A tryptophan stands out on the helical face of a DUF4406 domain-containing protein from Aeromonas, the target in this example. It shares the binding site with other aromatic side chains, a pair of arginines and a nonpolar stretch at the end of the chain.

Target sequence: MTVKPKELNEQWLIDLTGVKVYIAGPMTGLPMLNRPAFFAAEAYLQAQGAVVMNRAILPDGFSHDAYMRIAIPMMMECEAVAFLPGWQQSKGARQEFTRAHAYGLELLQLEVEEVVGELWVKRHLPLVV

Starting binder, 75 residues long: SEEERRIEALVRRVKEEGRREKEEEKRKSRAEGGSEEAVRLAGKAALVLKALDILGETYSSKEAQEIMNRLAKRL

Structure prediction before any mutation:
């Protein structure tokens, strides 16, 4: 049984049980299009009880604009967006940020670390904007 | 206070340097049929991104977010 003390009401422990969460982050120019980070984020969010929408399941081979035309509707079906590190320099993730902010989706920042060559999401925090 | 003055100066810089991006995002929101609130929030998002760009010149992403917590309400 995991203890949930009152100090866990800090910004980084939002209850995600049953929340529909879209994963945003950089892909272009990264090894394997950063898919390991996206799937690590999915596993973490599912463990938090979230219903996850993960654009990294989409097949390769389409244009950037095609992916954005698909991704925005995927995101708009969600209640929150979880941003991977580096999203601030990603054209696509910045576009997702603008839409999510304008429509009042909950914004989360994921913290990621590498342990023994594998990526792990450490925690989620509110992205205060 | 000194901290308050620093935040105020940063807000002014963000609003000045982000003016074009703010208006462009507002125009896009209007063209898509956005409500007045959606248009306002799109403009604010542009300023937030500008602030993050400016802060990213000096701070890590985590540090930049902490500073954003103090200035975002003023954008």
């Amino acid at each position: 049984m995991t203890v949930k003390p009152k100090e866990l009401n800090e910004q980084w422990l939002i209850d995600l049980t049953g929340v529909k969460v879209y994963i945003a982050g950089p892909m272009t120019g990264l090894p394997m299009l950063n898919r390991p980070a996206f799937f690590a984020a999915e596993a973490y969010l599912q463990a938090q009880g979230a219903v996850v929408m993960n654009r990294a399941i989409l097949p390769d081979g389409f244009s950037h604009d095609a992916y954005m035309r698909i991704a925005i509707p995927m995101m708009m079906e969600c209640e929150a967006v979880a941003f991977l590190p580096g999203w601030q320099q990603s054209k696509g993730a910045r576009q997702e940020f603008t839409r999510a902010h304008a429509y009042g989706l909950e914004l989360l920042q994921l913290e990621v670390e590498e342990v023994v060559g594998e990526l792990w999401v450490k925690r989620h925090l509110p992205l205060v904007v | 206070s000194e901290e308050e003055r620093r935040i105020e100066a940063l807000v002014r810089r963000v609003k000045e340097e982000g003016r074009r991006e703010k208006e462009e995002e507002k125009r896009k929101s209007r063209a898509e049929g956005g409500s007045e609130e959606a248009v306002r929030l799109a403009g604010k998002a542009a300023l937030v991104l500008k602030a993050l760009d400016i802060l990213g010149e000096t701070y890590s992403s985590k540090e930049a977010q902490e500073i954003m917590n103090r200035l975002a309400k003023r954008l």

The binder lays its second helix across the site, flanked by its first and third. Every edit is made to the binder. All structures and changes in binding described here are computed, with nothing measured at the bench.

The first variant has methionine in place of Asn69 and is predicted to bind more weakly than the start. Either side chain reaches from the third helix to the target's Val128, so the contacts do not explain the loss. Asparagine stays.

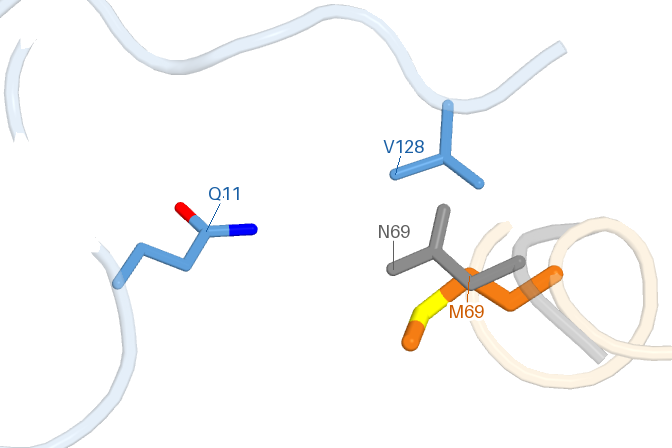
Methionine (orange) in place of Asn69 (gray), with the target's Gln11 and Val128 in blue. Throughout, dashed lines are the polar contacts of just the one model drawn; only those that persist from model to model count as bonds in the text.

With methionine in place of Leu49, predicted binding is far weaker. This leucine, on the second helix, nestles against the target's Trp87, Arg94 and Phe97, whereas the variant has no reliable bound structure. A compact, branched side chain may fit here better than a flexible one, and leucine is kept.

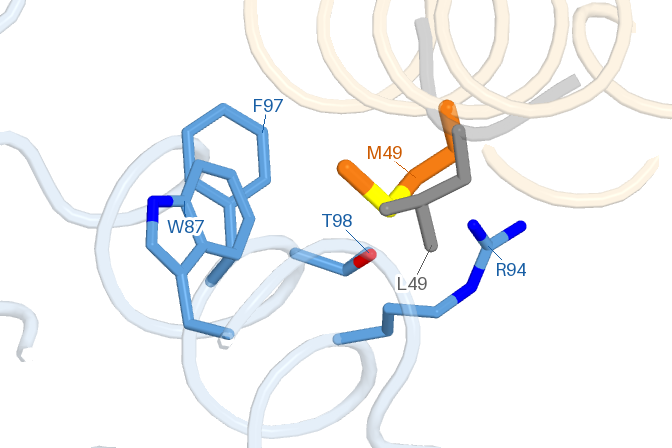
Methionine in place of Leu49, with the target's Trp87, Arg94, Phe97 and Thr98.

Methionine in place of Ser29 makes predicted binding far stronger. The small serine, on the first helix, has no consistent contact with the target, but methionine reaches the target's Tyr103. Covering that aromatic ring with a nonpolar side chain probably supplies the gain. This variant becomes the best design so far.

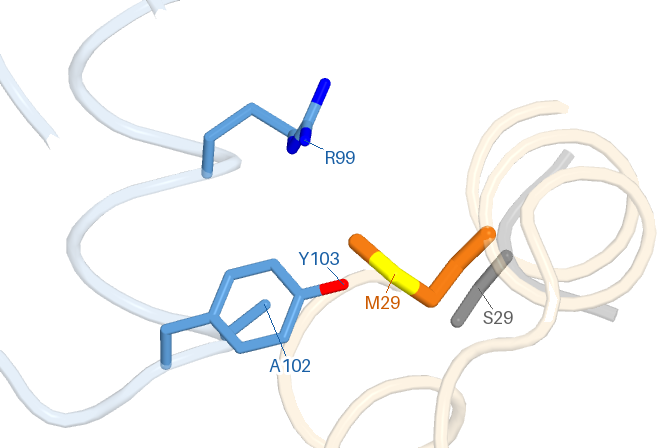
Methionine in place of Ser29, with the target's Arg99, Ala102 and Tyr103.

On that background, leucine in place of Ala38 weakens predicted binding and is set aside. Both residues touch the target's Tyr103 from the second helix, but contacts shift elsewhere. The binder's Leu41 and Lys44 lose hold of the target's His101, which the binder's Val48 now meets, and the binder's Leu52 and Met68 reach the target's Val129. The extra bulk seems to nudge the binder into a less favorable position.

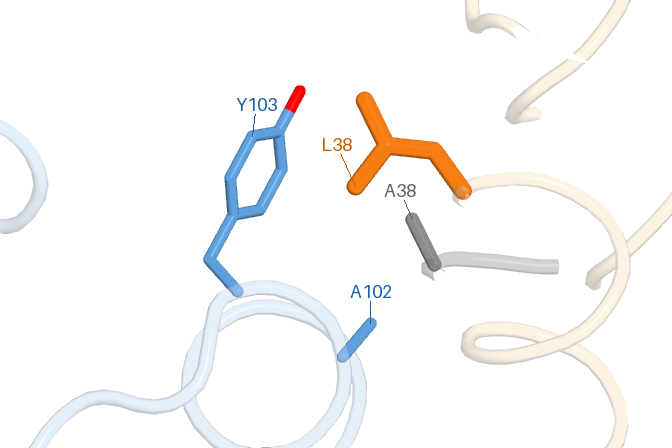
Leucine in place of Ala38, with the target's Ala102 and Tyr103.

A variant with alanine in place of Leu49 is predicted to bind far more weakly than the best design so far. It cannot be placed on the target with confidence. Alanine's methyl group is presumably too small for the space that leucine fills among the target's Trp87, Arg94 and Phe97. The edit is dropped.

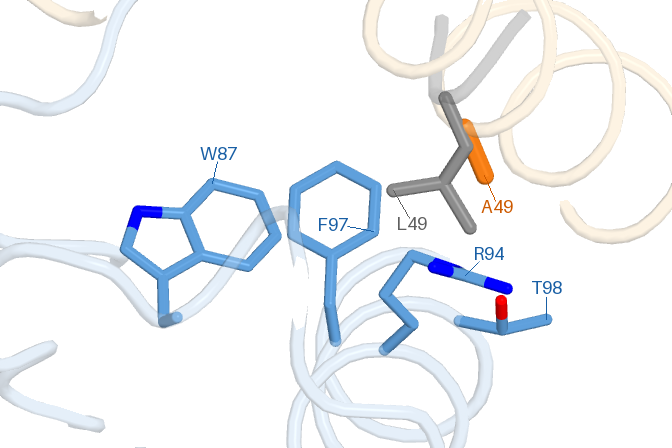
Alanine in place of Leu49, with the target's Trp87, Arg94, Phe97 and Thr98.

Arginine in place of Leu41 strengthens predicted binding. Leucine, on the second helix, rests against the target's His101 and Ala102 and can hydrogen-bond to the histidine only through its own backbone. Arginine keeps the packing and adds a hydrogen bond to that histidine's backbone, while the binder's Gln65 gains contact with the target's Leu127. A long aliphatic stem with a polar tip appears to suit this spot. The best design so far now carries Met29 and Arg41.

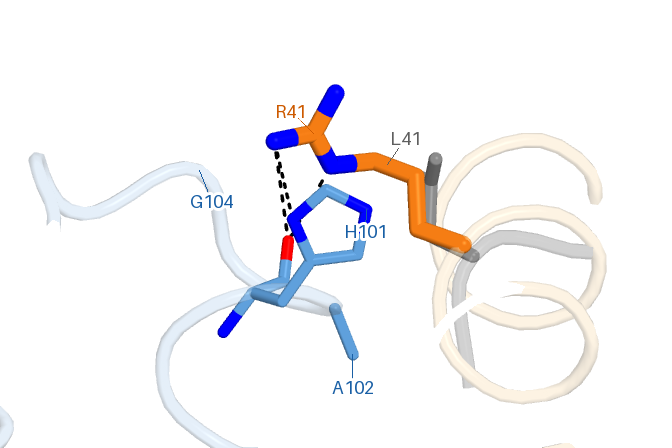
Arginine in place of Leu41, with the target's His101, Ala102 and Gly104.

When this design receives methionine in place of Leu49, predicted binding is far weaker, and leucine stays. Methionine touches the same target residues: Trp87, Arg94 and Phe97. Elsewhere, the binder's Leu52 gains the target's Gln88 and the binder's Gln65 loses the target's Leu127. These shifts hardly explain so large a loss, which may instead reflect side-chain shape.

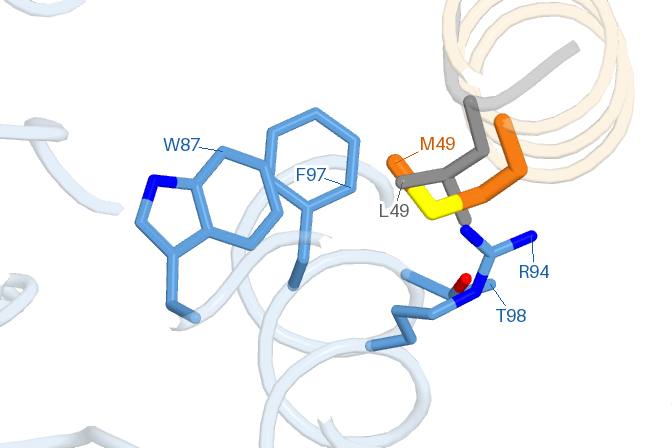
Methionine in place of Leu49, beside the target's Trp87, Arg94, Phe97 and Thr98.

Histidine in place of Asp53 gives far weaker predicted binding. The aspartate, on the second helix, forms a salt bridge with the target's Arg94, whereas histidine, usually uncharged, finds no lasting partner. The binder's Gln65 also leaves the target's Leu127, but the missing charge pair is the likelier cause. Aspartate is retained.

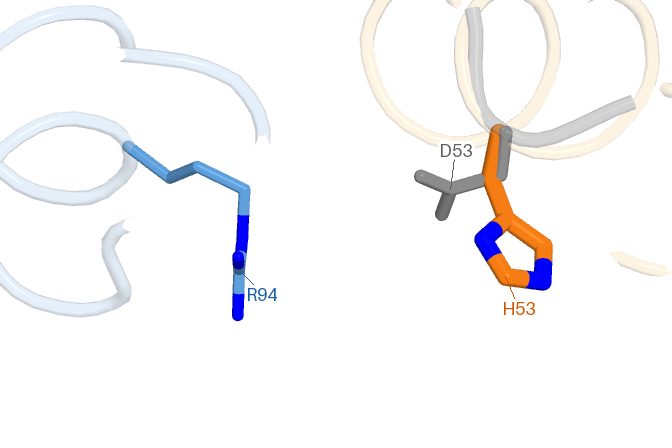
Histidine in place of Asp53, with the target's Arg94.

Arginine in place of Ser61 leaves predicted binding about the same. From the third helix, serine only grazes the target's Gln88 and Gln89, while arginine lies against Gly86 in a target loop. That contact apparently adds little, and the edit is not carried forward.

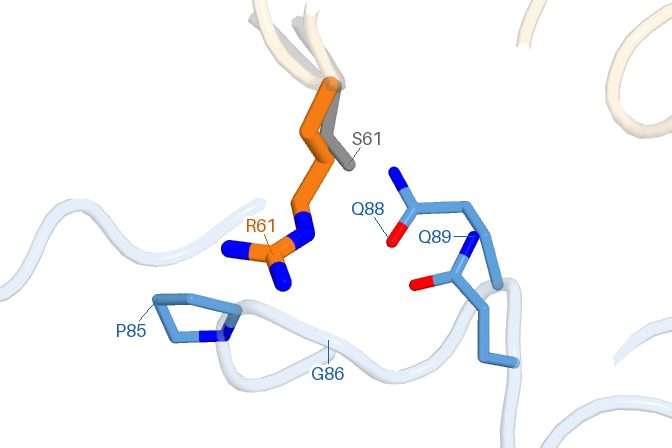
Arginine in place of Ser61, with the target's Pro85, Gly86, Gln88 and Gln89.

With isoleucine in place of Glu32, predicted binding is essentially unchanged, so glutamate remains. The edit trades a salt bridge from the first helix to the target's Arg99 for glancing contact with that arginine and the target's Tyr103. The binder's Gln65 loses the target's Leu127 as well. This salt bridge seems to matter much less than the one made by the binder's Asp53.

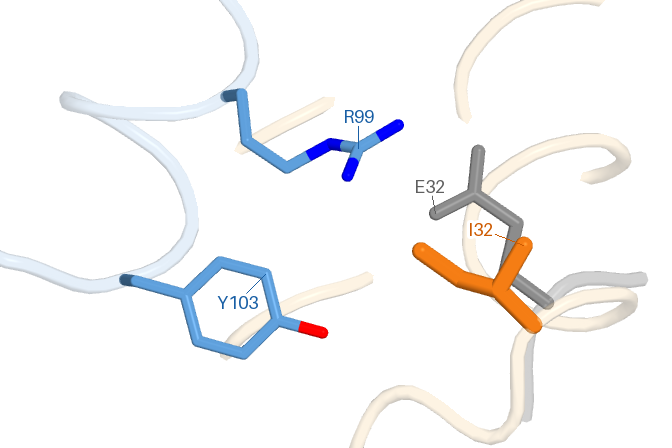
Isoleucine in place of Glu32, with the target's Arg99 and Tyr103.

Leucine in place of Arg41, combined with isoleucine in place of Asn69, makes predicted binding far weaker. Leucine keeps the packing on the target's His101 and Ala102 but gives up the hydrogen bond to the histidine's backbone. Isoleucine, like asparagine, touches the target's Val128, and the binder's Gln65 parts from the target's Leu127. Undoing the arginine probably accounts for some of the loss, but the isoleucine is not tested alone. Neither edit is kept.

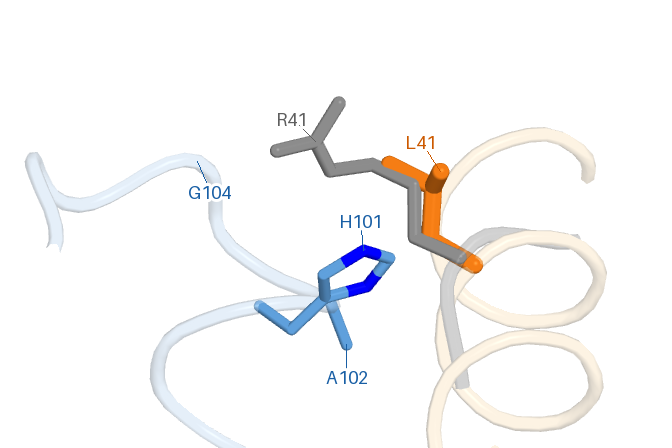
Leucine in place of Arg41, with the target's His101, Ala102 and Gly104.

The variant with tryptophan in place of Leu49 is predicted to bind far more weakly and is discarded. Of leucine's partners on the target, Arg94 remains, while Trp87 and Phe97 are lost. The rigid indole is probably too large to settle against those rings.

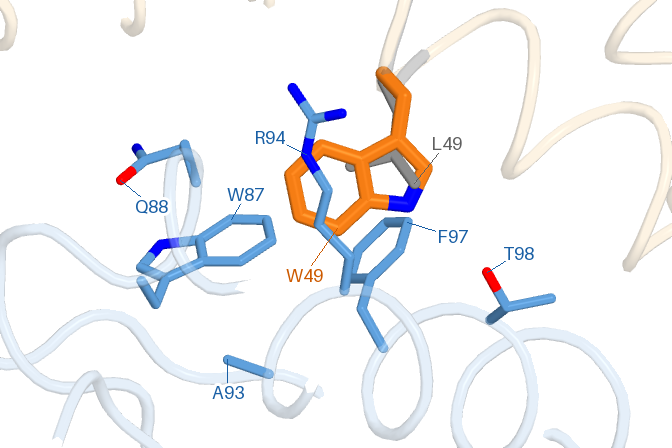
Tryptophan in place of Leu49, with the target's Trp87, Gln88, Ala93, Arg94, Phe97 and Thr98.

Pairing arginine in place of Glu32 with methionine in place of Leu49 gives far weaker predicted binding. Arginine sets a positive charge against the target's Arg99, where glutamate forms a salt bridge, and methionine retains leucine's contacts. Because this methionine is very costly alone, the loss cannot be pinned on charge repulsion. Both edits are dropped.

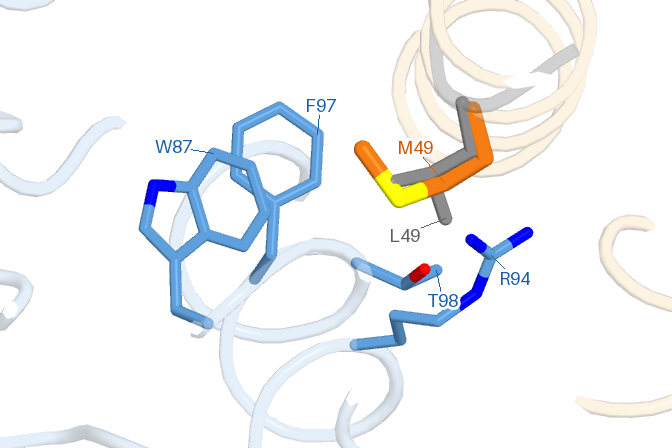
Methionine in place of Leu49, shown with the target's Trp87, Arg94, Phe97 and Thr98.

With tyrosine in place of Leu52 and glutamate in place of Ser61, the binder is predicted to bind more tightly. Tyrosine, on the second helix, preserves leucine's contact with the target's Trp87 and extends to the adjacent Gln88. Where serine only brushes the surface, glutamate lies against the target's Pro85 and Gln88 and hydrogen-bonds to that glutamine and to the target backbone at Gly86. The broader coverage plausibly outweighs the lost contact between the binder's Gln65 and the target's Leu127, although neither edit can be credited separately. Both join the best design so far.

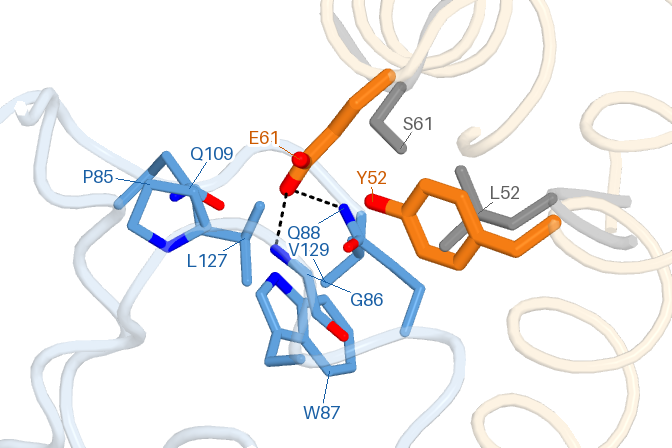
Glutamate in place of Ser61 and tyrosine in place of Leu52, with the target's Pro85, Gly86, Trp87, Gln88, Gln109, Leu127 and Val129.

Asparagine in place of Ala45 weakens predicted binding. Alanine, on the second helix, sits against the target's Phe97, Thr98 and His101. Asparagine keeps these partners and adds hydrogen bonds to the histidine and to the threonine's backbone. However, the target's His101 loses its bond to the backbone of the binder's Arg41 and its contact with the binder's Lys44, and the binder's Leu49 slips off the target's Trp87. The larger side chain may wedge the surfaces apart. Alanine stays.

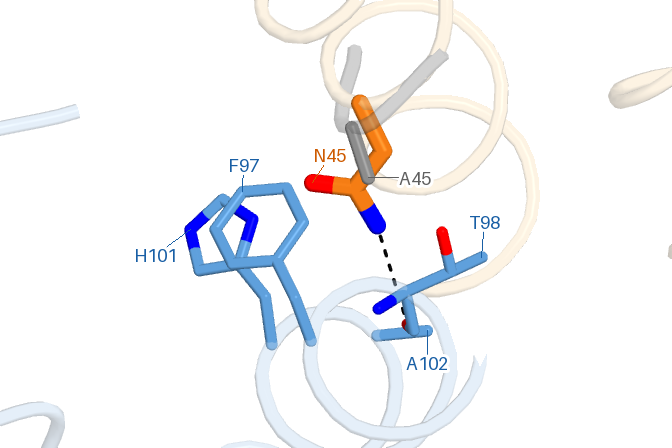
Asparagine in place of Ala45, with the target's Phe97, Thr98, His101 and Ala102.

For threonine in place of Arg41 together with glutamate in place of Leu49, predicted binding is far weaker, and neither edit is adopted. No dependable bound structure emerges. Threonine probably lacks arginine's reach to the target's His101, and glutamate would bring a charge against the target's Trp87 and Phe97, but their effects cannot be separated.

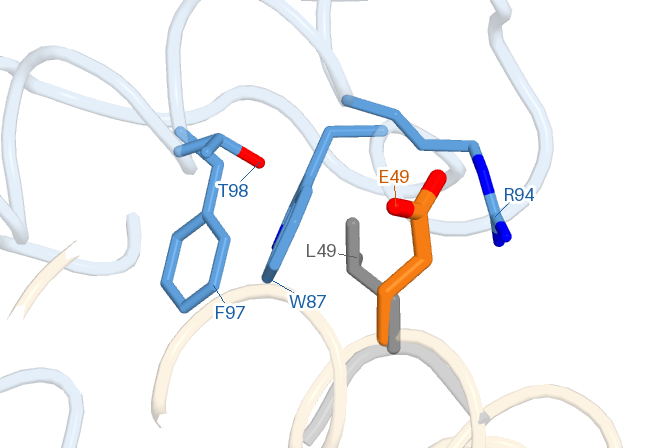
Glutamate in place of Leu49, laid onto the earlier design's pose, with the target's Trp87, Arg94, Phe97 and Thr98.

The best design overall carries Met29, Arg41, Tyr52 and Glu61. Its interface is modelled with confidence, and it is predicted to bind far more tightly than the start.

Final sequence: SEEERRIEALVRRVKEEGRREKEEEKRKMRAEGGSEEAVRRAGKAALVLKAYDILGETYSEKEAQEIMNRLAKRL

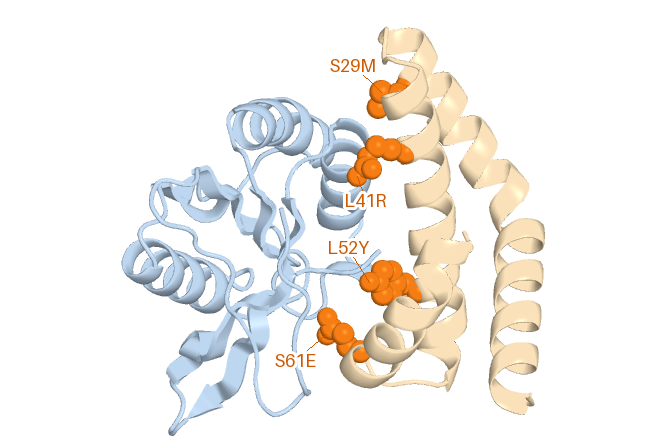
The whole final complex, with the target in pale blue, the binder in pale orange and side chains that differ from the start as orange spheres.

For this target, the predictions favor an interface anchored by the binder's second helix. It calls for leucine at position 49 against the target's Trp87, Arg94 and Phe97, aspartate at 53 to pair with that arginine, small side chains at 38 and 45, and arginine at 41 to pack against and hydrogen-bond with the target's His101. Around this core, they favor methionine at 29 on the target's Tyr103, and tyrosine at 52 together with glutamate at 61 along the target's stretch from Pro85 to Gln88.

The salt bridge from binder position 32 appears dispensable, while at 69 asparagine is preferred to methionine. The predictions argue against adding bulk at 38 or 45 and, most strongly, against removing the acid at 53 or exchanging the leucine at 49 for a smaller, larger or more flexible side chain.